Client: The target is a Thermotoga iron-only hydrogenase system regulator, possibly just one domain of it, and the binder is a nanobody.

Target: MEGKILTPGEGIDGSIPPLPVSGEGDFVLEKRFYILTIVVEDRERAYRHVNELLHNFSEDILLRVGYPVREENMAIIFLVLKTDNDTIGALSGKLGQISGVRVKTVPLKR

Starting nanobody: EVQLVESGGGLVQAGGSLRLSCAASGFTSEIYGMTWYRQAPGKEREWVAAIYPSGRTEYADSVKGRFTISRDNSKNTVYLQMNSLKPEDTAVYYCNVLGESDSGELPHYWGQGTQVTVSS

In silico complex, binder last:
């Protein structure tokens, strides 16, 4: 989904700019659908860290499904996101640093 | 194929500076992020700094103000300027690239690392 630039002021005479744009630097980055698969092998500590990280991206996450595999001491997390390139880079990159976590990212609809 | 080559590591005294380089080659599609990580012996890998497609940068609190990440898109090279180095910055520094593969996946690519040693 494309975002929008702020609507410029209109019908303006005189000294104010005709195109005020709130959120300067508010260029709309193209959003795409992504699937993330996350395997957490150190469930007690790593899972908490993963959850805290995912909370910071909650507005971009459309679907989250978790499956605990207690007999393997691991958990599987499946995500669908609609977000921009910067955001997916940040999320995937920060997930990749967590010990005991493996992440795979797949863009959809190229 | 895809290769990441780090360079610029070495031995430096506390308070000194180093500039790391990571040259990325073999990418045919979009790069979603270039990140520096570091790992000291016996410790977990630590995320250090990243630069994203828009040019936005992000830093770990432990290096903010001392390290600067930058890139030269014409060369697919990312740099880490490290100033005011401390002994606790001693680690192997790894370059990571999140880039789209030919299969349409977005894997992480890792370099072999470059050693940074800061003596007091």
């Amino acid at each position: 989904m494309e975002g929008k630039i702020l609507t410029p002021g209109e019908g303006i005479d005189g000294s104010i700019p005709p195109l005020p744009v709130s959120g300067e630097g508010d260029f709309v980055l193209e959003k795409r659908f992504y699937i993330l698969t996350i395997v957490v092998e150190d469930r007690e500590r790593a899972y908490r860290h993963v959850n805290e990280l995912l909370h910071n991206f909650s507005e971009d996450i459309l679907l989250r499904v978790g499956y605990p595999v207690r007999e393997e001491n691991m958990a599987i997390i499946f995500l669908v996101l609609k977000t921009d390139n910067d955001t997916i880079g940040a999320l995937s990159g920060k997930l990749g640093q967590i010990s005991g976590v493996r992440v795979k990212t797949v863009p959809l609809k190229r | 194929e895809v290769q990441l080559v780090e360079s610029g590591g070495g031995l430096v005294q506390a308070g000194g500076s180093l500039r790391l380089s990571c040259a990325a080659s073999g990418f045919t599609s979009e790069i979603y992020g270039m990140t520096w990580y570091r790992q000291a012996p016996g410790k977990e890998r630590e995320w250090v700094a990243a630069i994203y497609p828009s040019g936005r940068t992000e830093y770990a609190d432990s290096v903010k103000g001392r390290f600067t990440i930058s890139r030269d898109n014409s060369k697919n090279t990312v740099y880490l300027q490290m100033n005011s180095l401390k002994p606790e910055d001693t680690a192997v520094y790894y370059c990571n690239v999140l880039g789209e593969s030919d299969s349409g996946e977005l894997p992480h690519y890792w370099g072999q690392g470059t050693q940074v040693t800061v003596s007091s």

Where is the site?

Consultant: Mainly along the target's helical stretch from N85 to Q97, and the strand from K104 to P107. Numbering is sequential along each chain, without antibody conventions. All structures and outcomes here are computed, not measured.

Client: Would the nanobody bind better or worse after Y52→K?

Consultant: Far worse, by prediction. In CDR2, Y52 lies against the target's D86, G89 and A90. With lysine, no reliable binding arrangement emerges, suggesting that a flexible, charged chain cannot replace the ring.

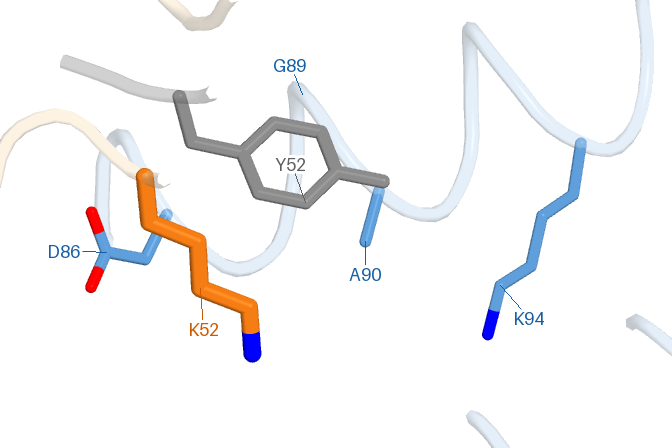
Y52→K near the target's D86, G89, A90 and K94, with the old side chain gray, the new orange and target residues blue. Here and below, any dashes link polar atoms that lie close in one sampled model; the description keeps to bonds found in a majority of the models.

Client: If the parent sequence acquires R56→Y, which way does binding move?

Consultant: Downward, in the model. CDR2's R56 only grazes the target's D86 and A90; tyrosine grazes K4 and D86, and the nanobody shifts. Losing a positive charge near the acidic D86 may be the cost.

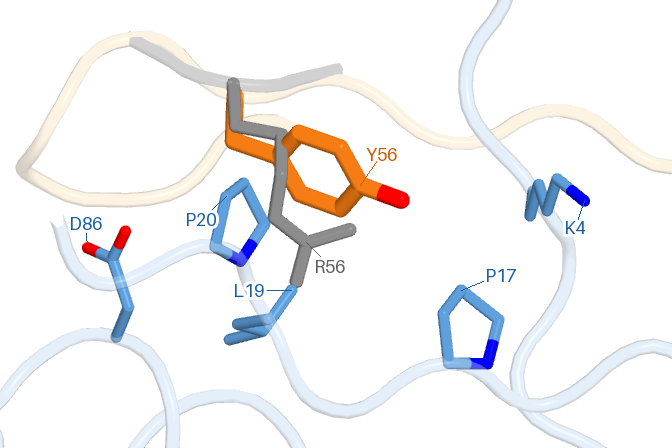
R56→Y near the target's K4 and D86, with the old binder laid onto the new pose.

Client: Does G33→T damage binding?

Consultant: It doesn't; predicted binding improves. Glycine at this CDR1 position makes no steady contact, while threonine rests on the target's G89, plausibly filling space beside a residue with no side chain. The nanobody's Y37, L106 and H108 gain packing, though its E30 loses a hydrogen bond and its Y32 some packing. T33 joins the parent sequence.

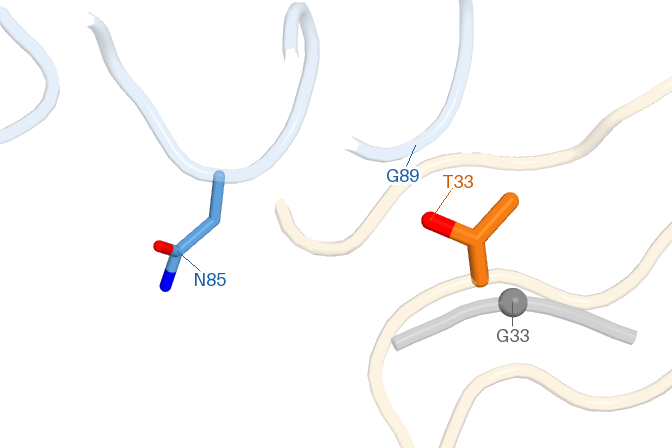
G33→T near the target's N85 and G89.

Client: Is the S54→Y variant a worse binder than the parent sequence?

Consultant: Yes, it is predicted to be much worse. CDR2's S54 touches the target's L29 and hydrogen-bonds to D86 through both backbone and side chain. Tyrosine yields no dependable pose, probably because it cannot put its hydroxyl where serine does.

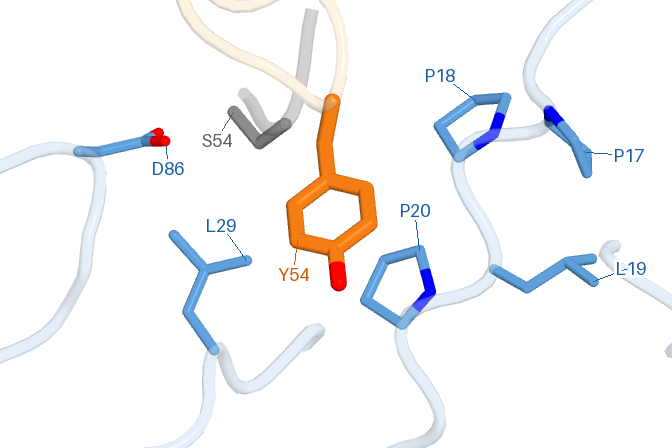
S54→Y near the target's L29 and D86, with the variant laid onto the earlier pose.

Client: Which direction does affinity move with Y52→W?

Consultant: Sharply downward, as computed. Tyrosine's packing on the target's D86, G89 and A90 gives way to an uncertain placement. Being aromatic is apparently not enough.

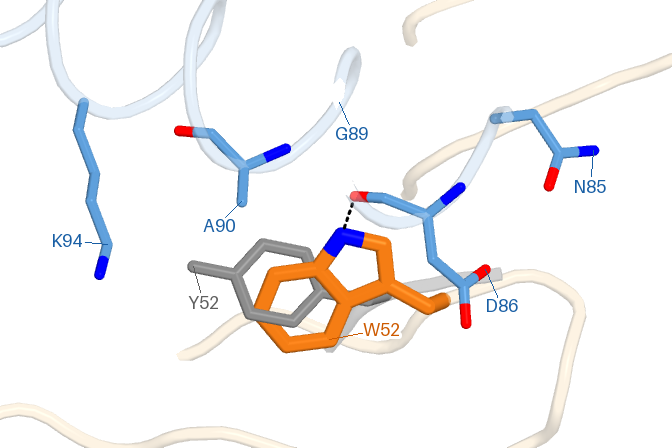
Y52→W near the target's D86, G89 and A90.

Client: Would Y52→K bind better or worse now that T33 is present?

Consultant: Again far worse, the prediction says. The nanobody adopts a different pose, where lysine touches the target's D86 but loses tyrosine's contacts with G89 and A90. An opposite charge beside D86 does not seem to compensate.

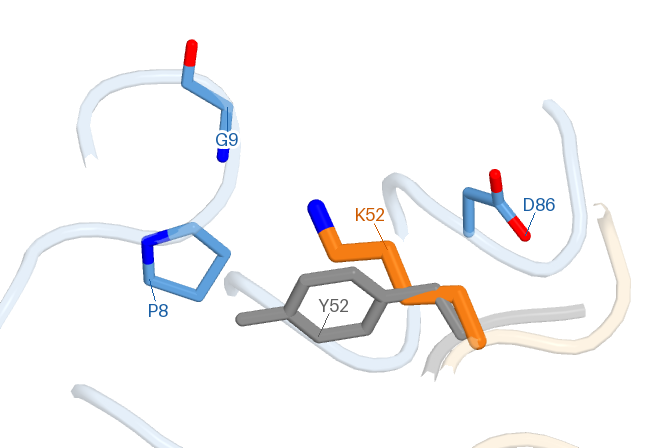
Y52→K near the target's P8, G9 and D86, with the old binder laid onto the new pose.

Client: Suppose the parent sequence takes S54→W. Where does binding go?

Consultant: Steeply down, in the model, with no trustworthy pose. Like tyrosine, tryptophan puts a bulky ring where serine bonds to the target's D86, so this spot probably needs something small and polar.

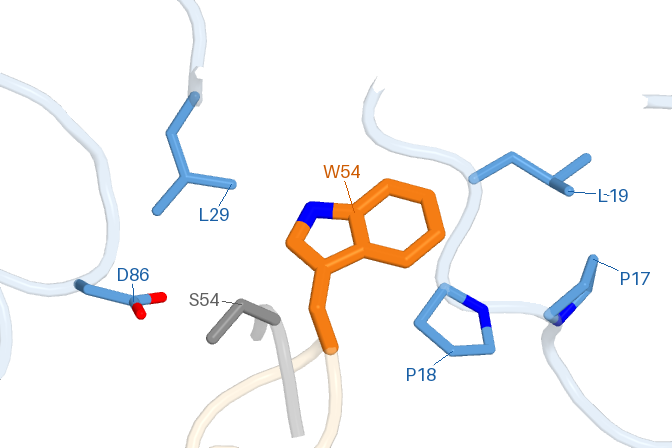
S54→W near the target's L29 and D86, with the variant laid onto the earlier pose.

Client: Does L98→W harm binding?

Consultant: It does; predicted binding suffers badly. CDR3's L98 just brushes the target's G89, whereas tryptophan packs against I88, G89, S92 and T105. But the nanobody shifts, and its T33 and Y37 lose their packing on the target's G89 and G93. The big ring seems to gain contacts at its neighbours' expense.

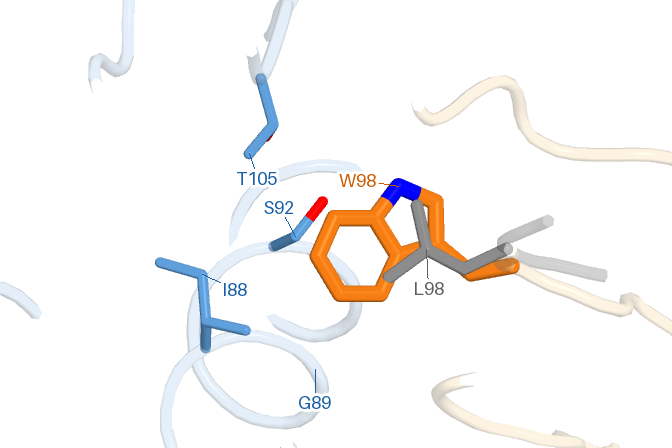
L98→W near the target's I88, G89, S92 and T105.

Client: Is L106→I worse than the parent sequence?

Consultant: Yes, it is expected to bind less well. CDR3's L106 packs on the target's Y34, T105 and P107, with a backbone-to-backbone hydrogen bond to T105. Isoleucine keeps all but Y34, perhaps because branching nearer the backbone shortens its reach. The nanobody's L98 gains packing, but its T33, Y37 and H108 lose some.

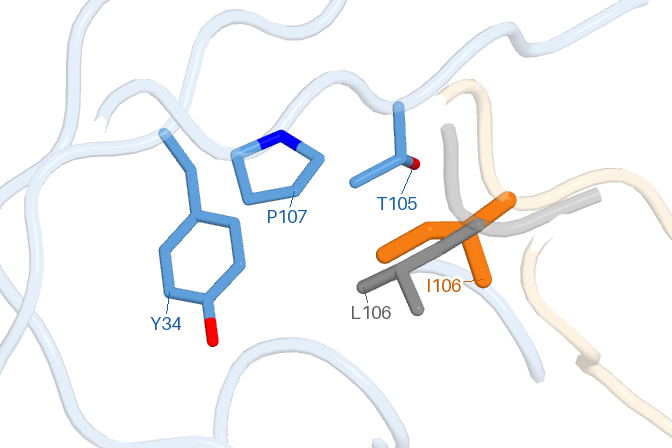
L106→I near the target's Y34, T105 and P107.

Client: Which way does affinity move with S29→V?

Consultant: Upward, by prediction, although neither residue at this CDR1 position steadily touches the target. The pose shifts and the nanobody's L98 gains the target's S92, while its Y32 loses contact with the target's R32 and N85, and its L106 with Y34. These contacts don't explain the gain. V29 is carried forward.

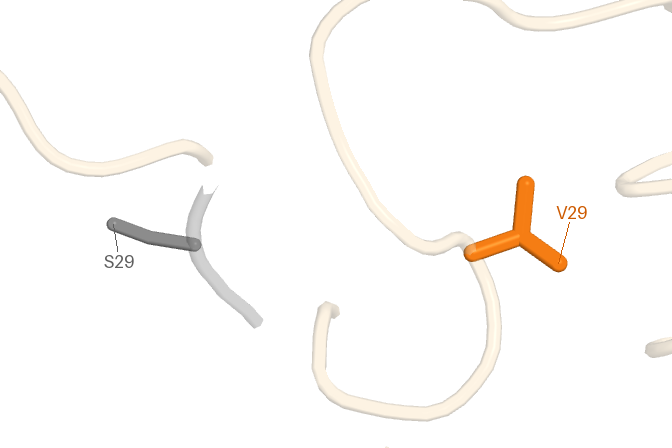
S29→V, with the old binder laid onto the new pose and no target residue close enough to draw.

Client: Would binding be better or worse after G104→R?

Consultant: Much worse, as modelled. CDR3's G104 lightly touches the target's V106 and P107, and arginine leaves the complex without a convincing arrangement. The loop may need glycine's smallness or flexibility.

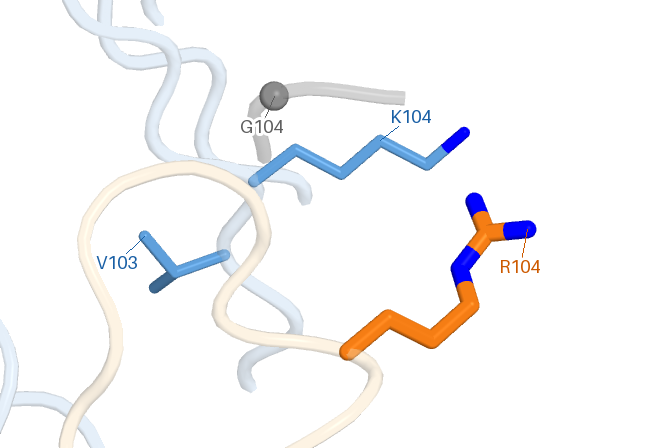
G104→R near the target's V103 and K104, with the variant laid onto the earlier pose.

Client: If the parent sequence acquires Y52→F, where does binding move?

Consultant: Far downward, by prediction. Y52 now packs on the target's D86 and A90, and removing just its hydroxyl leaves no reliable pose. That suggests the hydroxyl matters, though no hydrogen bond to the target shows why.

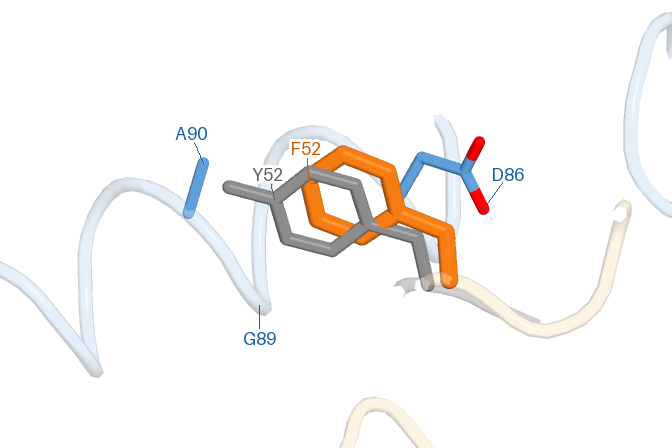
Y52→F near the target's D86, G89 and A90, with the variant laid onto the earlier pose.

Client: Does Y52→L damage binding?

Consultant: It does, severely, in the model, and the placement is again uncertain. Leucine offers the target's D86 and A90 neither a flat ring nor a hydroxyl. Taken together, the replacements suggest a need for tyrosine's particular shape and polarity.

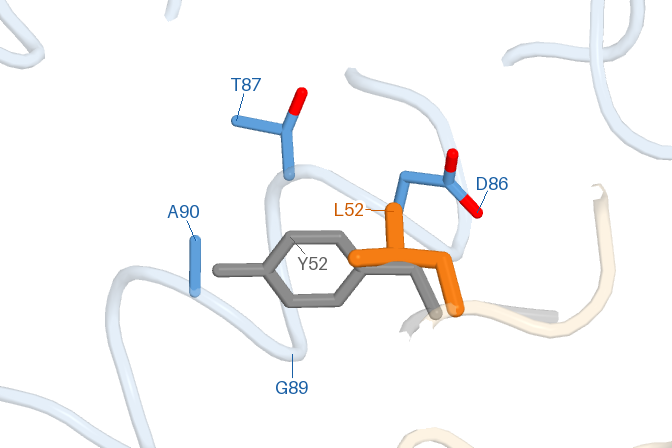
Y52→L near the target's D86, G89 and A90, with the variant laid onto the earlier pose.

Client: Is E105→F a poorer binder than the parent sequence?

Consultant: Yes, it is predicted to be far poorer. CDR3's E105 lies against the target's K104, and phenylalanine gives no dependable pose. An acid plausibly suits that positive neighbour, even without a salt bridge.

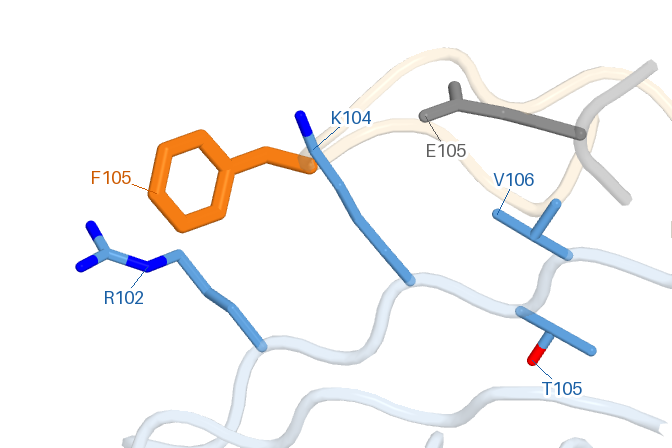
E105→F near the target's R102 and K104, with the variant laid onto the earlier pose.

Client: Which direction does affinity take with R56→H?

Consultant: Strongly downward, as computed. In the current parent sequence, R56 forms a salt bridge with the target's D86; histidine produces no credible pose. It is shorter and mostly neutral, so, like tyrosine, it probably cannot supply the charge D86 favors.

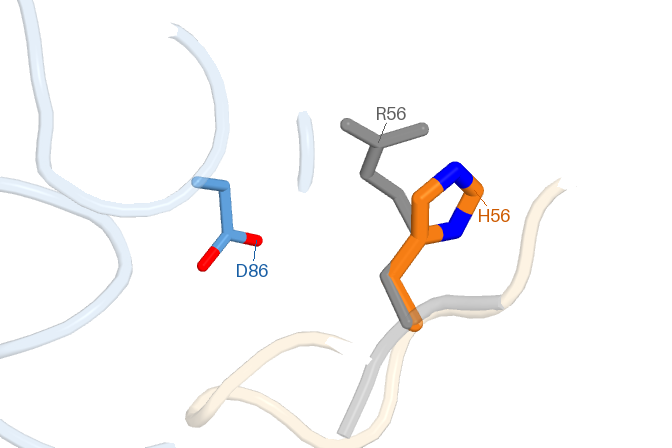
R56→H near the target's D86, with the variant laid onto the earlier pose.

Client: Would the nanobody bind better or worse after G104→A?

Consultant: Far worse, the model indicates. Alanine skims the target's K104 instead of V106 and P107, and the pose shifts. The nanobody's E100 picks up P107, but its L106 loses the backbone bond to T105 and its packing on T105 and P107. Since even a methyl group does this, the loop may depend on a backbone shape that glycine allows.

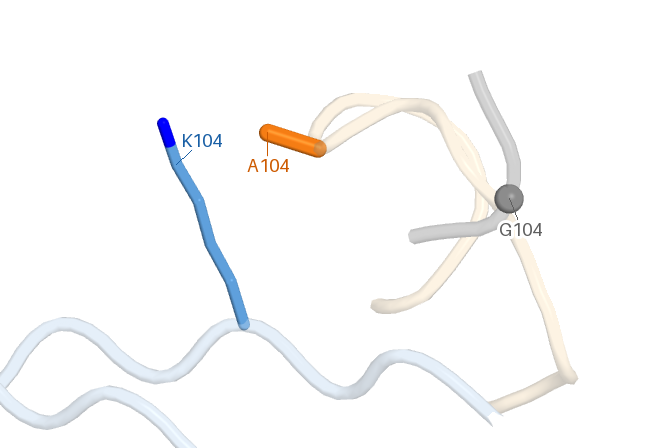
G104→A near the target's K104, with the old binder laid onto the new pose.

Client: Suppose the parent sequence gains L98→I. Which way does binding go?

Consultant: Upward, by prediction. Leucine here packs on the target's S92; isoleucine covers both G89 and S92, and the nanobody's L106 regains the target's Y34. Reshaping the side chain without tryptophan's bulk seems to suit the helix. I98 is kept.

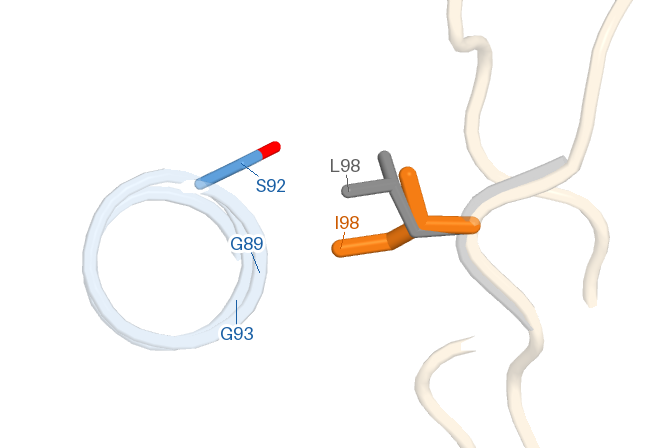
L98→I near the target's G89, S92 and G93, with the old binder laid onto the new pose.

Client: Which design comes out best overall?

Consultant: The one with S29→V/G33→T/L98→I, which has a confidently modelled interface and is predicted to bind far better than the start.

Its sequence: EVQLVESGGGLVQAGGSLRLSCAASGFTVEIYTMTWYRQAPGKEREWVAAIYPSGRTEYADSVKGRFTISRDNSKNTVYLQMNSLKPEDTAVYYCNVIGESDSGELPHYWGQGTQVTVSS

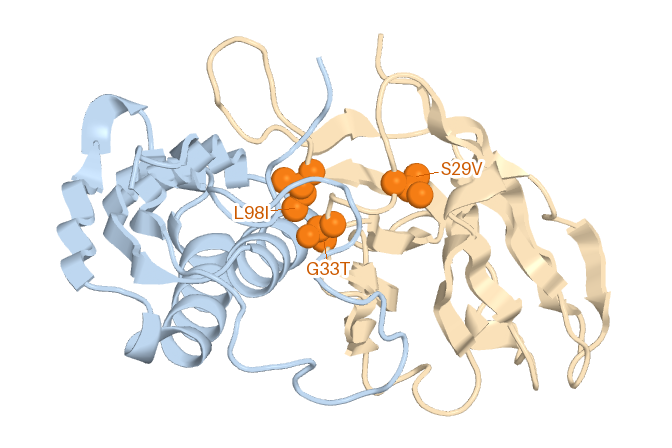
The whole final complex, with the target pale blue, the binder pale orange and the changed side chains as orange spheres.

Client: So what does this target want from a binder?

Consultant: Around the target's D86, the predictions favor three CDR2 residues: Y52 for packing, the small S54 for hydrogen bonds and R56 for a salt bridge. Over the target's G89 and S92, they favor compact, branched side chains, the nanobody's T33 and I98. Along the target's strand, they favor CDR3's flexible G104, acidic E105 and hydrophobic L106, which also pairs backbones with T105. The nanobody's V29 is favored for reasons that remain unclear.

Other contacts go untested by any change: the nanobody's Y37 and W47 sit against the target's G93 and Q97, its H108 hydrogen-bonds to S92, and its E44 and E58 form salt bridges with the target's R45 and K94.

In the nanobody, the predictions argue against large rings at 54 or 98, a side chain at 104, losing the charge at 56 or 105, and even the conservative Y52→F and L106→I.